# Variants of a minibinder against a bacterial DUF4186 protein

The target was a bacterial DUF4186 domain-containing protein.

Target sequence: MSELDRLFQRLDASTFRRRFRLGSKERQYCLEKGPEVIDRHAADFIAQRLAAAEPRNDGKQTPMRGHPVFIAQHATATCCRGCLEKWHRIAAHQPLSAQQQRYIVTVIHAWLVKEMNR

Its binding site was built from helices and loops, with aromatic and sulfur-containing side chains lying among arginines and lysines. The binder was a 76-residue minibinder.

Starting sequence: SIREEAEAAIRGLFPNPIMAMEAMFDVISKIKAMGPDKAGEKAELKAMVREFLALLRENFPDEYERFLGNDPDPLQ

In silico complex, binder last:
């Protein structure tokens, strides 16, 4: 079993994280933009909003609706530095490396693929 | 006590509403798994969760409304 499969099993056991789902508008947005555009948006959001060692308004800056990436971030616990530390063992209070940012985008992508195939 | 431990964990997370809500839902899951022999502890935990829901609504109304606004009682 891959590490990503193990992560998704842990997230599915969380009554909080399992509640996040894409609605029809977010699904339509994914279909219209396609996976390459969505992944670029995810990378931009992570770099701009979370990558700093001390992000502004950490814990309050990832919206609860709108862009499908925001929903995926909450579902995968990639929405704040505390969540990244708890669920992904990515230390808070240090900048995210390029490799860590790519990992986070991979997680978001995988969740969106699973959700779109539901 | 189980209430004191749960309250301390959630209170320490409170500046981060997402992590606080996650911890609260972990407590809700424990409440639902508790049998009738723990009715007193269950009632204490339910009271703590309702106090916390009120704090979330007061201090983080957007997050409350977006995630909990359509859930009339997450303790159900």
């Amino acid at each position: 079993m891959s590490e990503l499969d193990r992560l998704f099993q842990r997230l599915d056991a969380s009554t909080f994280r399992r509640r996040f789902r894409l609605g029809s508008k977010e699904r339509q947005y994914c279909l219209e933009k396609g996976p390459e555009v969505i992944d670029r948006h995810a990378a931009d959001f992570i770099a701009q909003r979370l990558a700093a060692a001390e992000p502004r308004n950490d814990g309050k800056q990832t919206p609860m609706r709108g862009h499908p990436v925001f929903i995926a971030q909450h579902a995968t616990a990639t929405c704040c530095r505390g969540c990244l530390e708890k669920w992904h063992r990515i230390a808070a209070h240090q900048p995210l490396s390029a490799q860590q940012q790519r990992y986070i985008v991979t997680v978001i992508h995988a969740w969106l693929v699973k959700e779109m195939n539901r | 006590s189980i209430r004191e431990e749960a309250e301390a964990a959630i209170r320490g997370l409170f500046p981060n509403p997402i992590m606080a809500m996650e911890a609260m839902f972990d407590v809700i899951s424990k409440i639902k798994a508790m049998g009738p022999d723990k009715a007193g502890e269950k009632a204490e935990l339910k009271a703590m969760v309702r106090e916390f829901l009120a704090l979330l609504r007061e201090n983080f109304p957007d997050e409350y409304e977006r995630f909990l606004g359509n859930d009339p009682d997450p303790l159900q």

In the starting model, binder helix 2 supplied most of the interface, gathering I18, M21, E22 and F25 around target F16 and laying M19 against target C80, G82, C83 and K86. Binder helix 4 added R66 and F67, both touching target M64. Every structure here, and every gain, loss or lack of change, was computed rather than measured.

1. E22V with S29N, both in binder helix 2, ranked far lower than the start, which served as the running best. Binder E22 had formed salt bridges with target R17 and K86, hydrogen-bonded to W87 and rested against F16 and W87, while binder S29 had hydrogen-bonded to target T15. Valine can make none of the glutamate's polar contacts, a plausible cause, although the variant could not be placed reliably on the target.

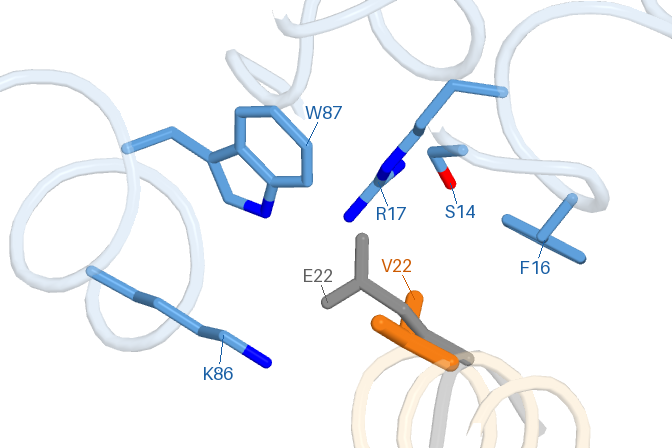
Binder mutation E22V is shown with the old side chain in gray, the new one in orange and target S14, F16, R17, K86 and W87 in blue. Here and below, any dashes link polar atoms that lie close in one sampled model; the text goes by what most predictions agree on, which may be fewer bonds.

2. Pairing I18M with E22M gave a large predicted loss. Binder I18 had nestled against target F16, M64 and H74. Methionine kept that position hydrophobic but made it longer and more flexible, and at position 22 it removed the carboxylate. No dependable complex emerged to show which mattered more.

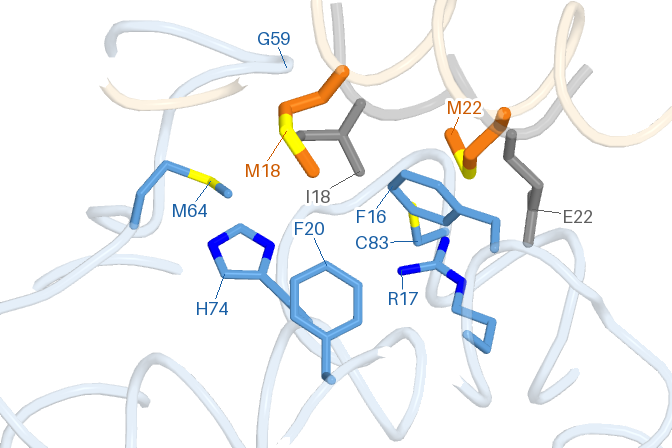
Binder mutations I18M and E22M are shown with target F16, R17, M64 and H74.

3. The design carrying I18G and F25V was predicted to bind far more weakly than the start. Binder F25 had lain against target F16 and R19, so both mutations cut back side chains covering F16. Glycine may also have loosened helix 2. Both explanations remained inferences, since the binding mode was uncertain.

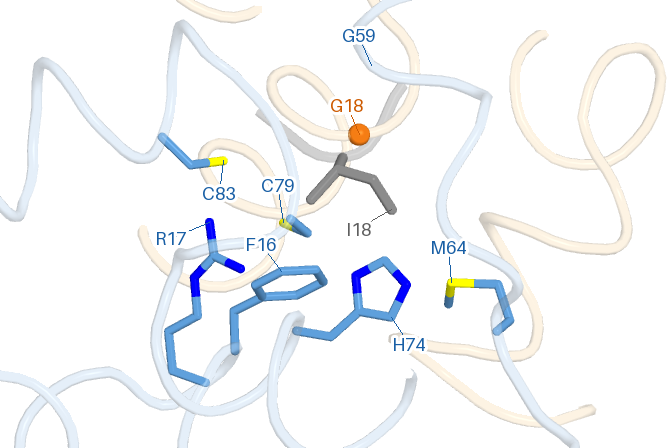
Binder mutation I18G is overlaid on the earlier design's pose, near target F16, M64 and H74.

4. P17M and F25I, both in helix 2, together ranked far worse. Binder P17 had leaned on target K60, whereas the methionine only grazed G59. Binder I25 touched target T15 and F16 but lacked the ring's contact with R19. Elsewhere, binder M19 lost target C83, and binder R66 gained a hydrogen bond to the backbone of target R21. Poorer packing along the helix probably outweighed that bond.

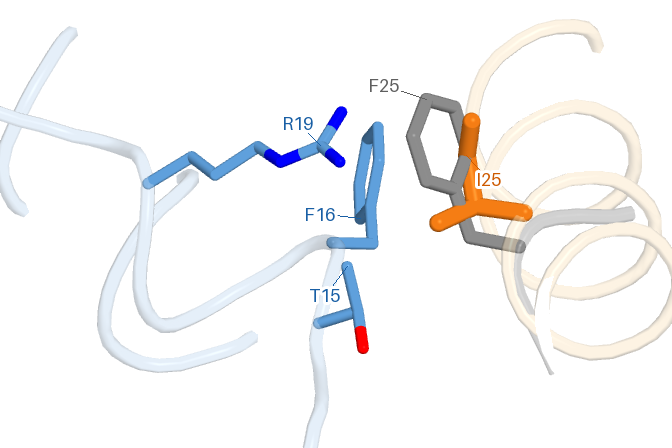
Binder mutation F25I is shown beside target T15, F16 and R19.

5. I18A combined with E22R was predicted to be strongly deleterious, and the binder found no convincing position. Alanine removed much of the hydrophobic bulk that had met target F16, M64 and H74. Arginine reversed the charge facing target R17 and K86, which would be expected to turn attraction into repulsion.

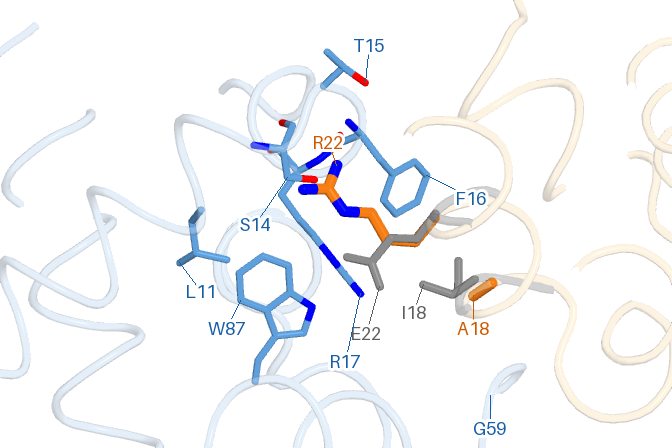
Binder mutations I18A and E22R are laid onto the earlier design's pose, with target F16, R17, G59 and W87.

6. With M19Y and M21W, the design ranked far below the start. These helix 2 methionines had met different surfaces, M19 the stretch around target C83 and M21 the ring of target F16. Large, rigid aromatics may not have fitted where flexible chains had, but there was no trustworthy model in which to look for a clash.

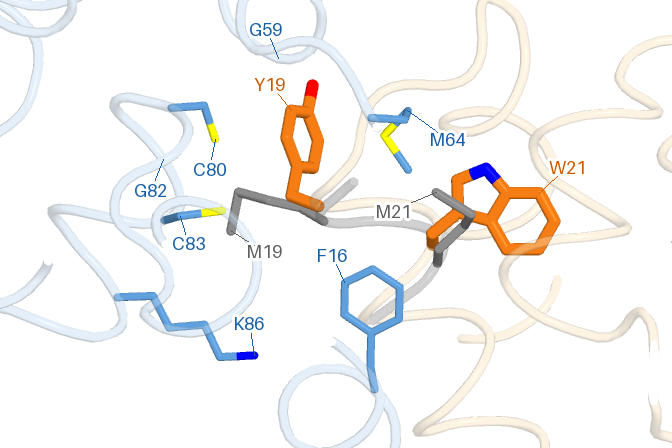
Binder mutations M19Y and M21W appear among target F16, C80, G82, C83 and K86.

7. E22M and F60V produced a large predicted loss. Methionine again gave up the polar contacts to target R17, K86 and W87, and valine shortened a binder loop residue that had rested on target K60. The complex was poorly defined. The similar result in design 2 cast suspicion on the shared E22M, without isolating it.

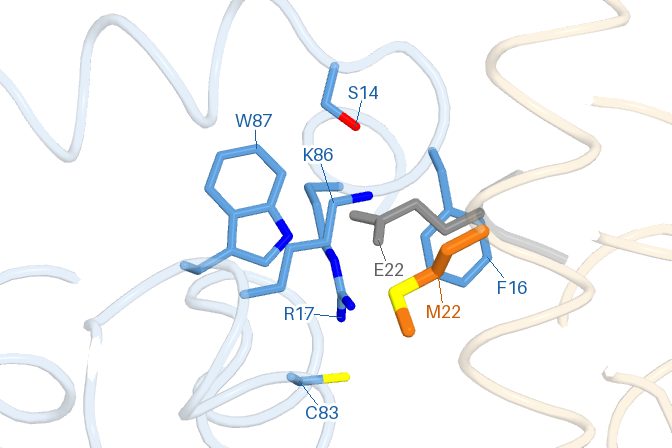
Binder mutation E22M is superimposed on the earlier design's pose, beside target F16, R17, K86 and W87.

8. E22Q with E63F was predicted to be neutral, leaving the start as the running best. Binder Q22 lost the salt bridges and the contact with target W87, but stayed against F16 and hydrogen-bonded to S14 and R17. In helix 4, binder E63 had only brushed target M64, whereas F63 settled against K60 and M64.

Nearby, binder F14 gained a backbone hydrogen bond to target K60, and binder I18 exchanged target M64 for C79 and C80. Binder M19 and R66 lost their contacts with target C83 and R65, respectively. A charge at position 22 was thus dispensable in this setting, perhaps because glutamine kept the reach and hydrogen bonding, or because F63 compensated.

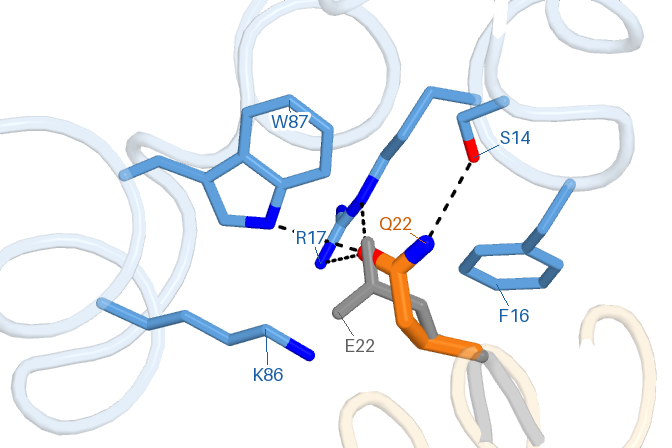
Binder mutation E22Q is shown with target S14, F16, R17, K86 and W87.

9. Introducing I18Q and E22W made the design rank far worse, with no reliable binding geometry. A polar amide replaced the hydrophobic side chain against target F16 and M64, and a bulky indole replaced the acid serving target R17 and K86. Either mismatch could have accounted for the result.

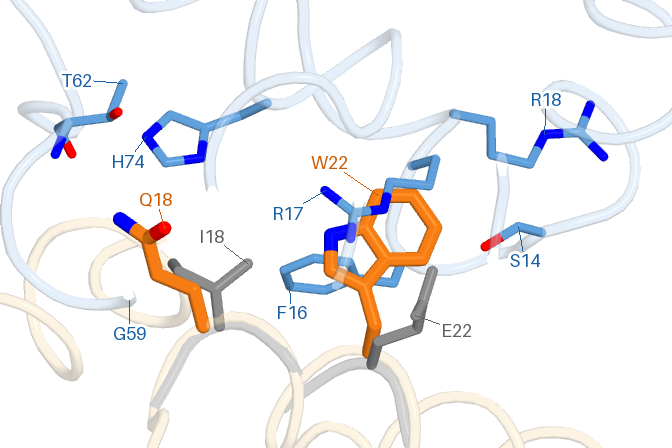
Binder mutations E22W and I18Q are mapped onto the earlier design's pose, near target F16, R17 and H74.

10. The E22G and F25R design was predicted to bind much more weakly. Glycine erased the glutamate's side-chain contacts and is poorly suited to a helix. Arginine put a positive charge where binder F25 had touched target R19. Repulsion there was plausible, though the binder's placement was too uncertain to confirm it.

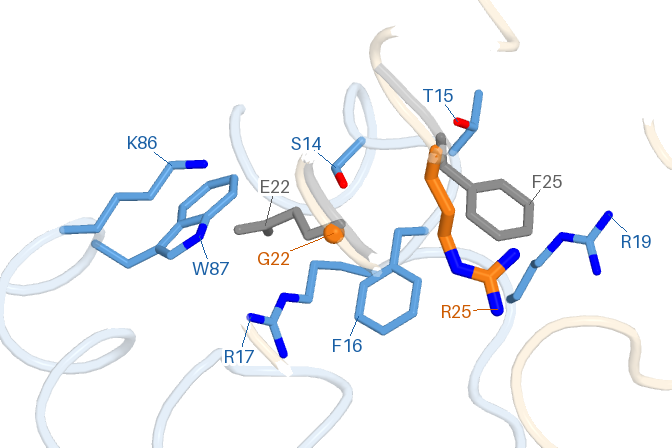
Binder mutations E22G and F25R are overlaid on the earlier design's pose, with target F16, R17, R19 and K86.

11. I18N together with F25I ranked far lower and yielded no credible complex. Asparagine brought polarity to a largely hydrophobic contact, and isoleucine at binder position 25 had already missed target R19 in design 4. As in design 3, retaining binder E22 was not enough when these flanking residues both changed.

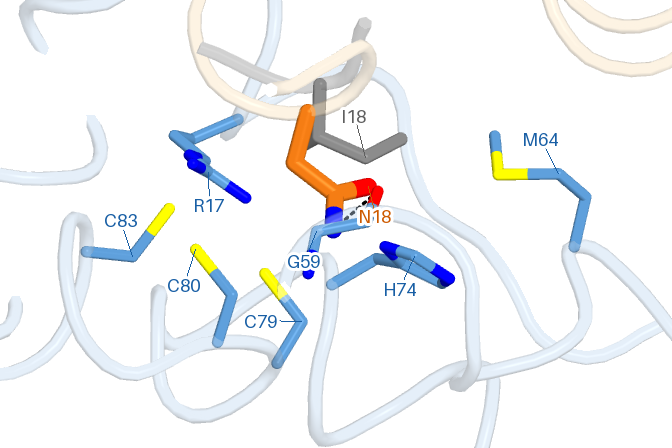
Binder mutation I18N is shown among target G59, M64, H74, C79 and C83.

12. S29A and R66A gave a predicted gain, and this design became the running best. In helix 2, A29 gave up the serine's hydrogen bond and only skimmed target T15. In helix 4, binder R66 had touched target M64 and R65, bringing like charges close together; alanine kept the M64 contact without the charge. Relief of that repulsion was a likely explanation, perhaps helped by alanine's preference for helices, but neither mutation was tested alone.

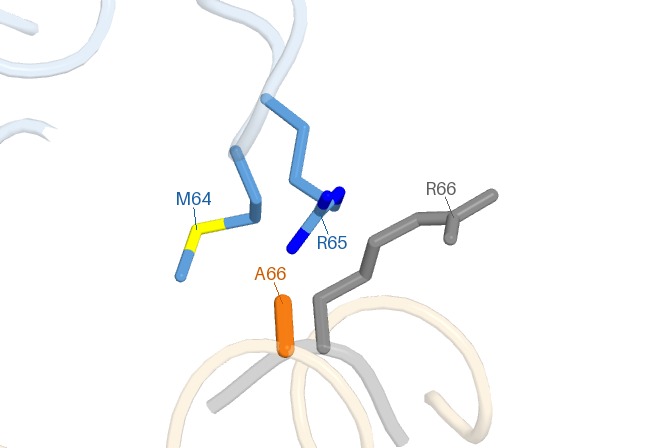
Binder mutation R66A is shown next to target M64 and R65.

13. Added to that background, E22H and F60I were predicted to be highly deleterious, and the binder could not be positioned with confidence. Binder F60 made only marginal contact with target K60 in the running best, which made position 22 the likelier cause. Histidine, mostly uncharged and differently shaped, would be a poor substitute for glutamate beside target R17 and K86.

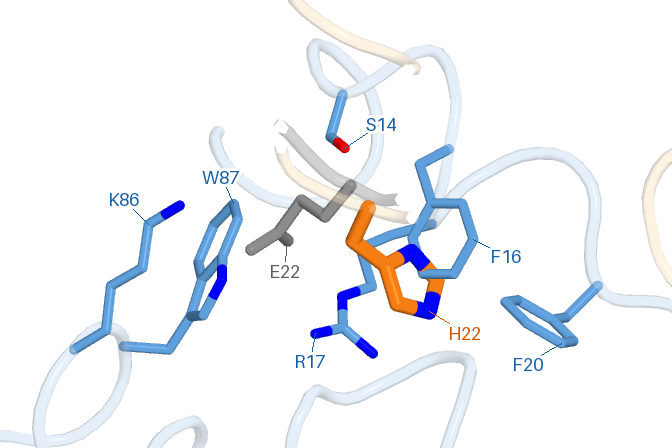
Binder mutation E22H is laid onto the earlier design's pose, near target F16, R17, K86 and W87.

14. N16D with F25Y ranked lower than the running best. In the loop before binder helix 2, D16 touched target G59 just as asparagine had. Binder Y25 lay against target T15 and F16, but lost the phenylalanine's contact with R19 and its backbone hydrogen bond to T15. The added hydroxyl may have displaced the ring, although a cost from the aspartate could not be excluded.

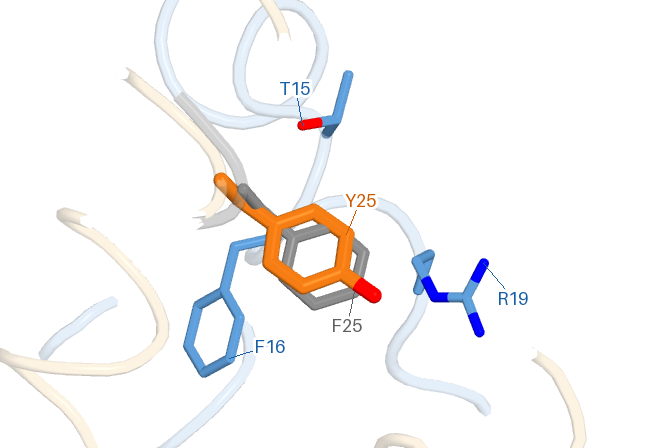
Binder mutation F25Y is shown with target T15, F16 and R19.

15. M21L and A66G left the ranking about the same and were not carried forward. Binder L21 preserved the contact with target F16, suggesting that a similarly sized aliphatic chain could serve there. Binder G66 scarcely reached target M64, and binder M19 lost target C80, with no evident net penalty.

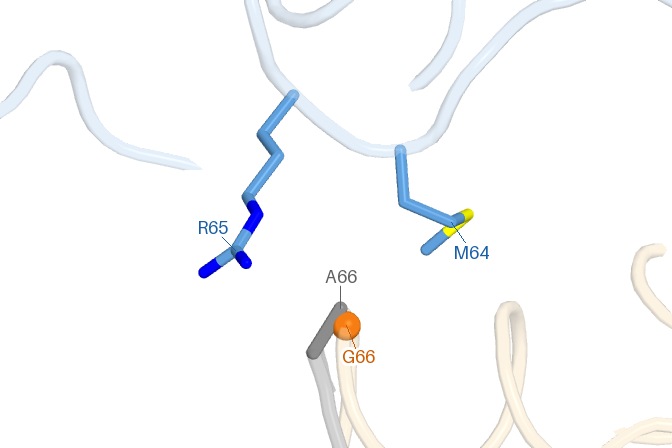
Binder mutation A66G appears beside target M64 and R65.

16. With E63H and F67V, both in helix 4, the design was predicted to bind more tightly and became the running best. Binder H63 rested on target M64, as E63 had in design 12. Binder F67 had lain against target F16, R19 and F20; valine kept both aromatic neighbours and engaged R19 through a backbone hydrogen bond instead. The smaller side chain may have let the main chain approach, though the histidine could also have contributed.

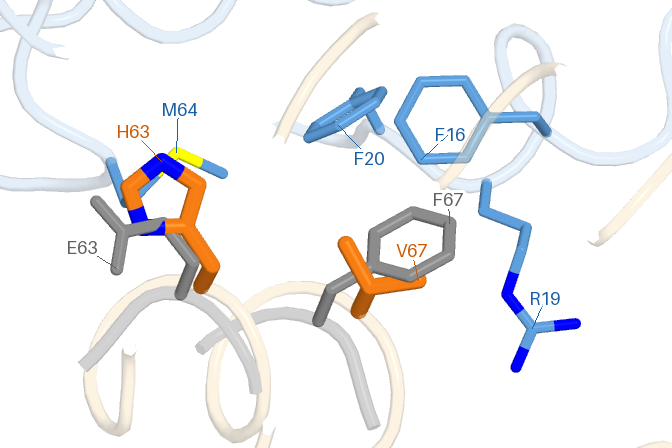
Binder mutations F67V and E63H are shown with target F16, R19, F20 and M64.

17. E22S and A66Q brought a large predicted loss against that running best. Binder S22 still touched target F16 but no longer engaged R17, K86 or W87, and binder M19 lost target C83. Binder Q66 kept target M64 and added F20. The contacts therefore pointed to serine being too short for the polar network, without clearing the glutamine.

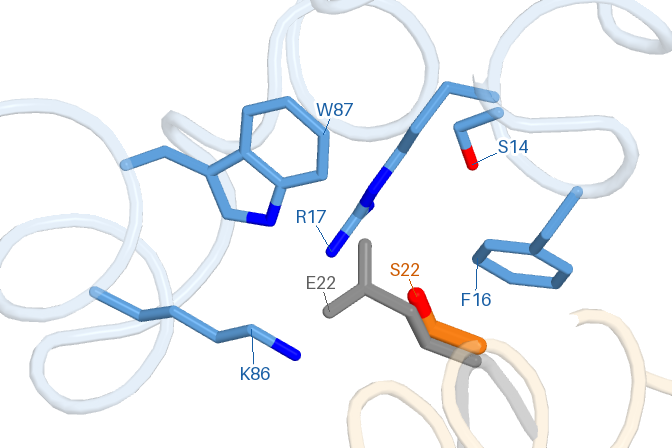
Binder mutation E22S is shown among target S14, F16, R17, K86 and W87.

The best overall was design 16, which carried S29A, E63H, R66A and F67V and ranked far higher than the start.

Final sequence: SIREEAEAAIRGLFPNPIMAMEAMFDVIAKIKAMGPDKAGEKAELKAMVREFLALLRENFPDHYEAVLGNDPDPLQ

Its interface was confidently predicted and retained the helix 2 core, along with a salt bridge from binder loop residue D71 to target R19. In helix 4, binder D62 now touched target M64 and formed a salt bridge with R65.

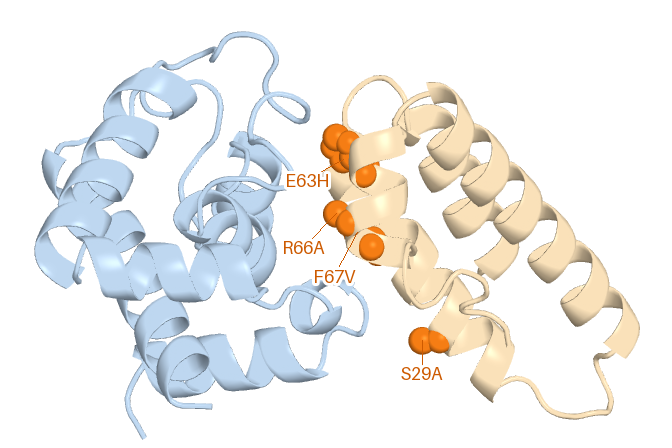
The whole final complex is shown with the target in pale blue, the binder in pale orange and the side chains that differ from the start as orange spheres.

Taken together, the predictions favored a binder that surrounded target F16 with hydrophobic side chains and met the neighbouring basic residues with acids. Because mutations came in pairs, each positional preference was an inference. Helix 2 appeared to carry the interface, with isoleucine at 18 against target F16, M64 and H74, methionine at 19 near target C83, methionine or leucine at 21, and phenylalanine at 25 spanning target F16 and R19. Binder position 22 suited a long polar side chain, glutamate for target R17, K86 and W87, with glutamine tolerated alongside E63F.

In binder helix 4, the predictions favored a small uncharged residue at 66 and histidine at 63 paired with valine at 67, while binder D62 and D71 complemented the target's arginines. They argued against shrinking position 18 or making it polar, placing bulky aromatics at both 19 and 21, putting short, hydrophobic, aromatic or basic residues at 22, replacing F25, and leaving a positive charge beside target R65.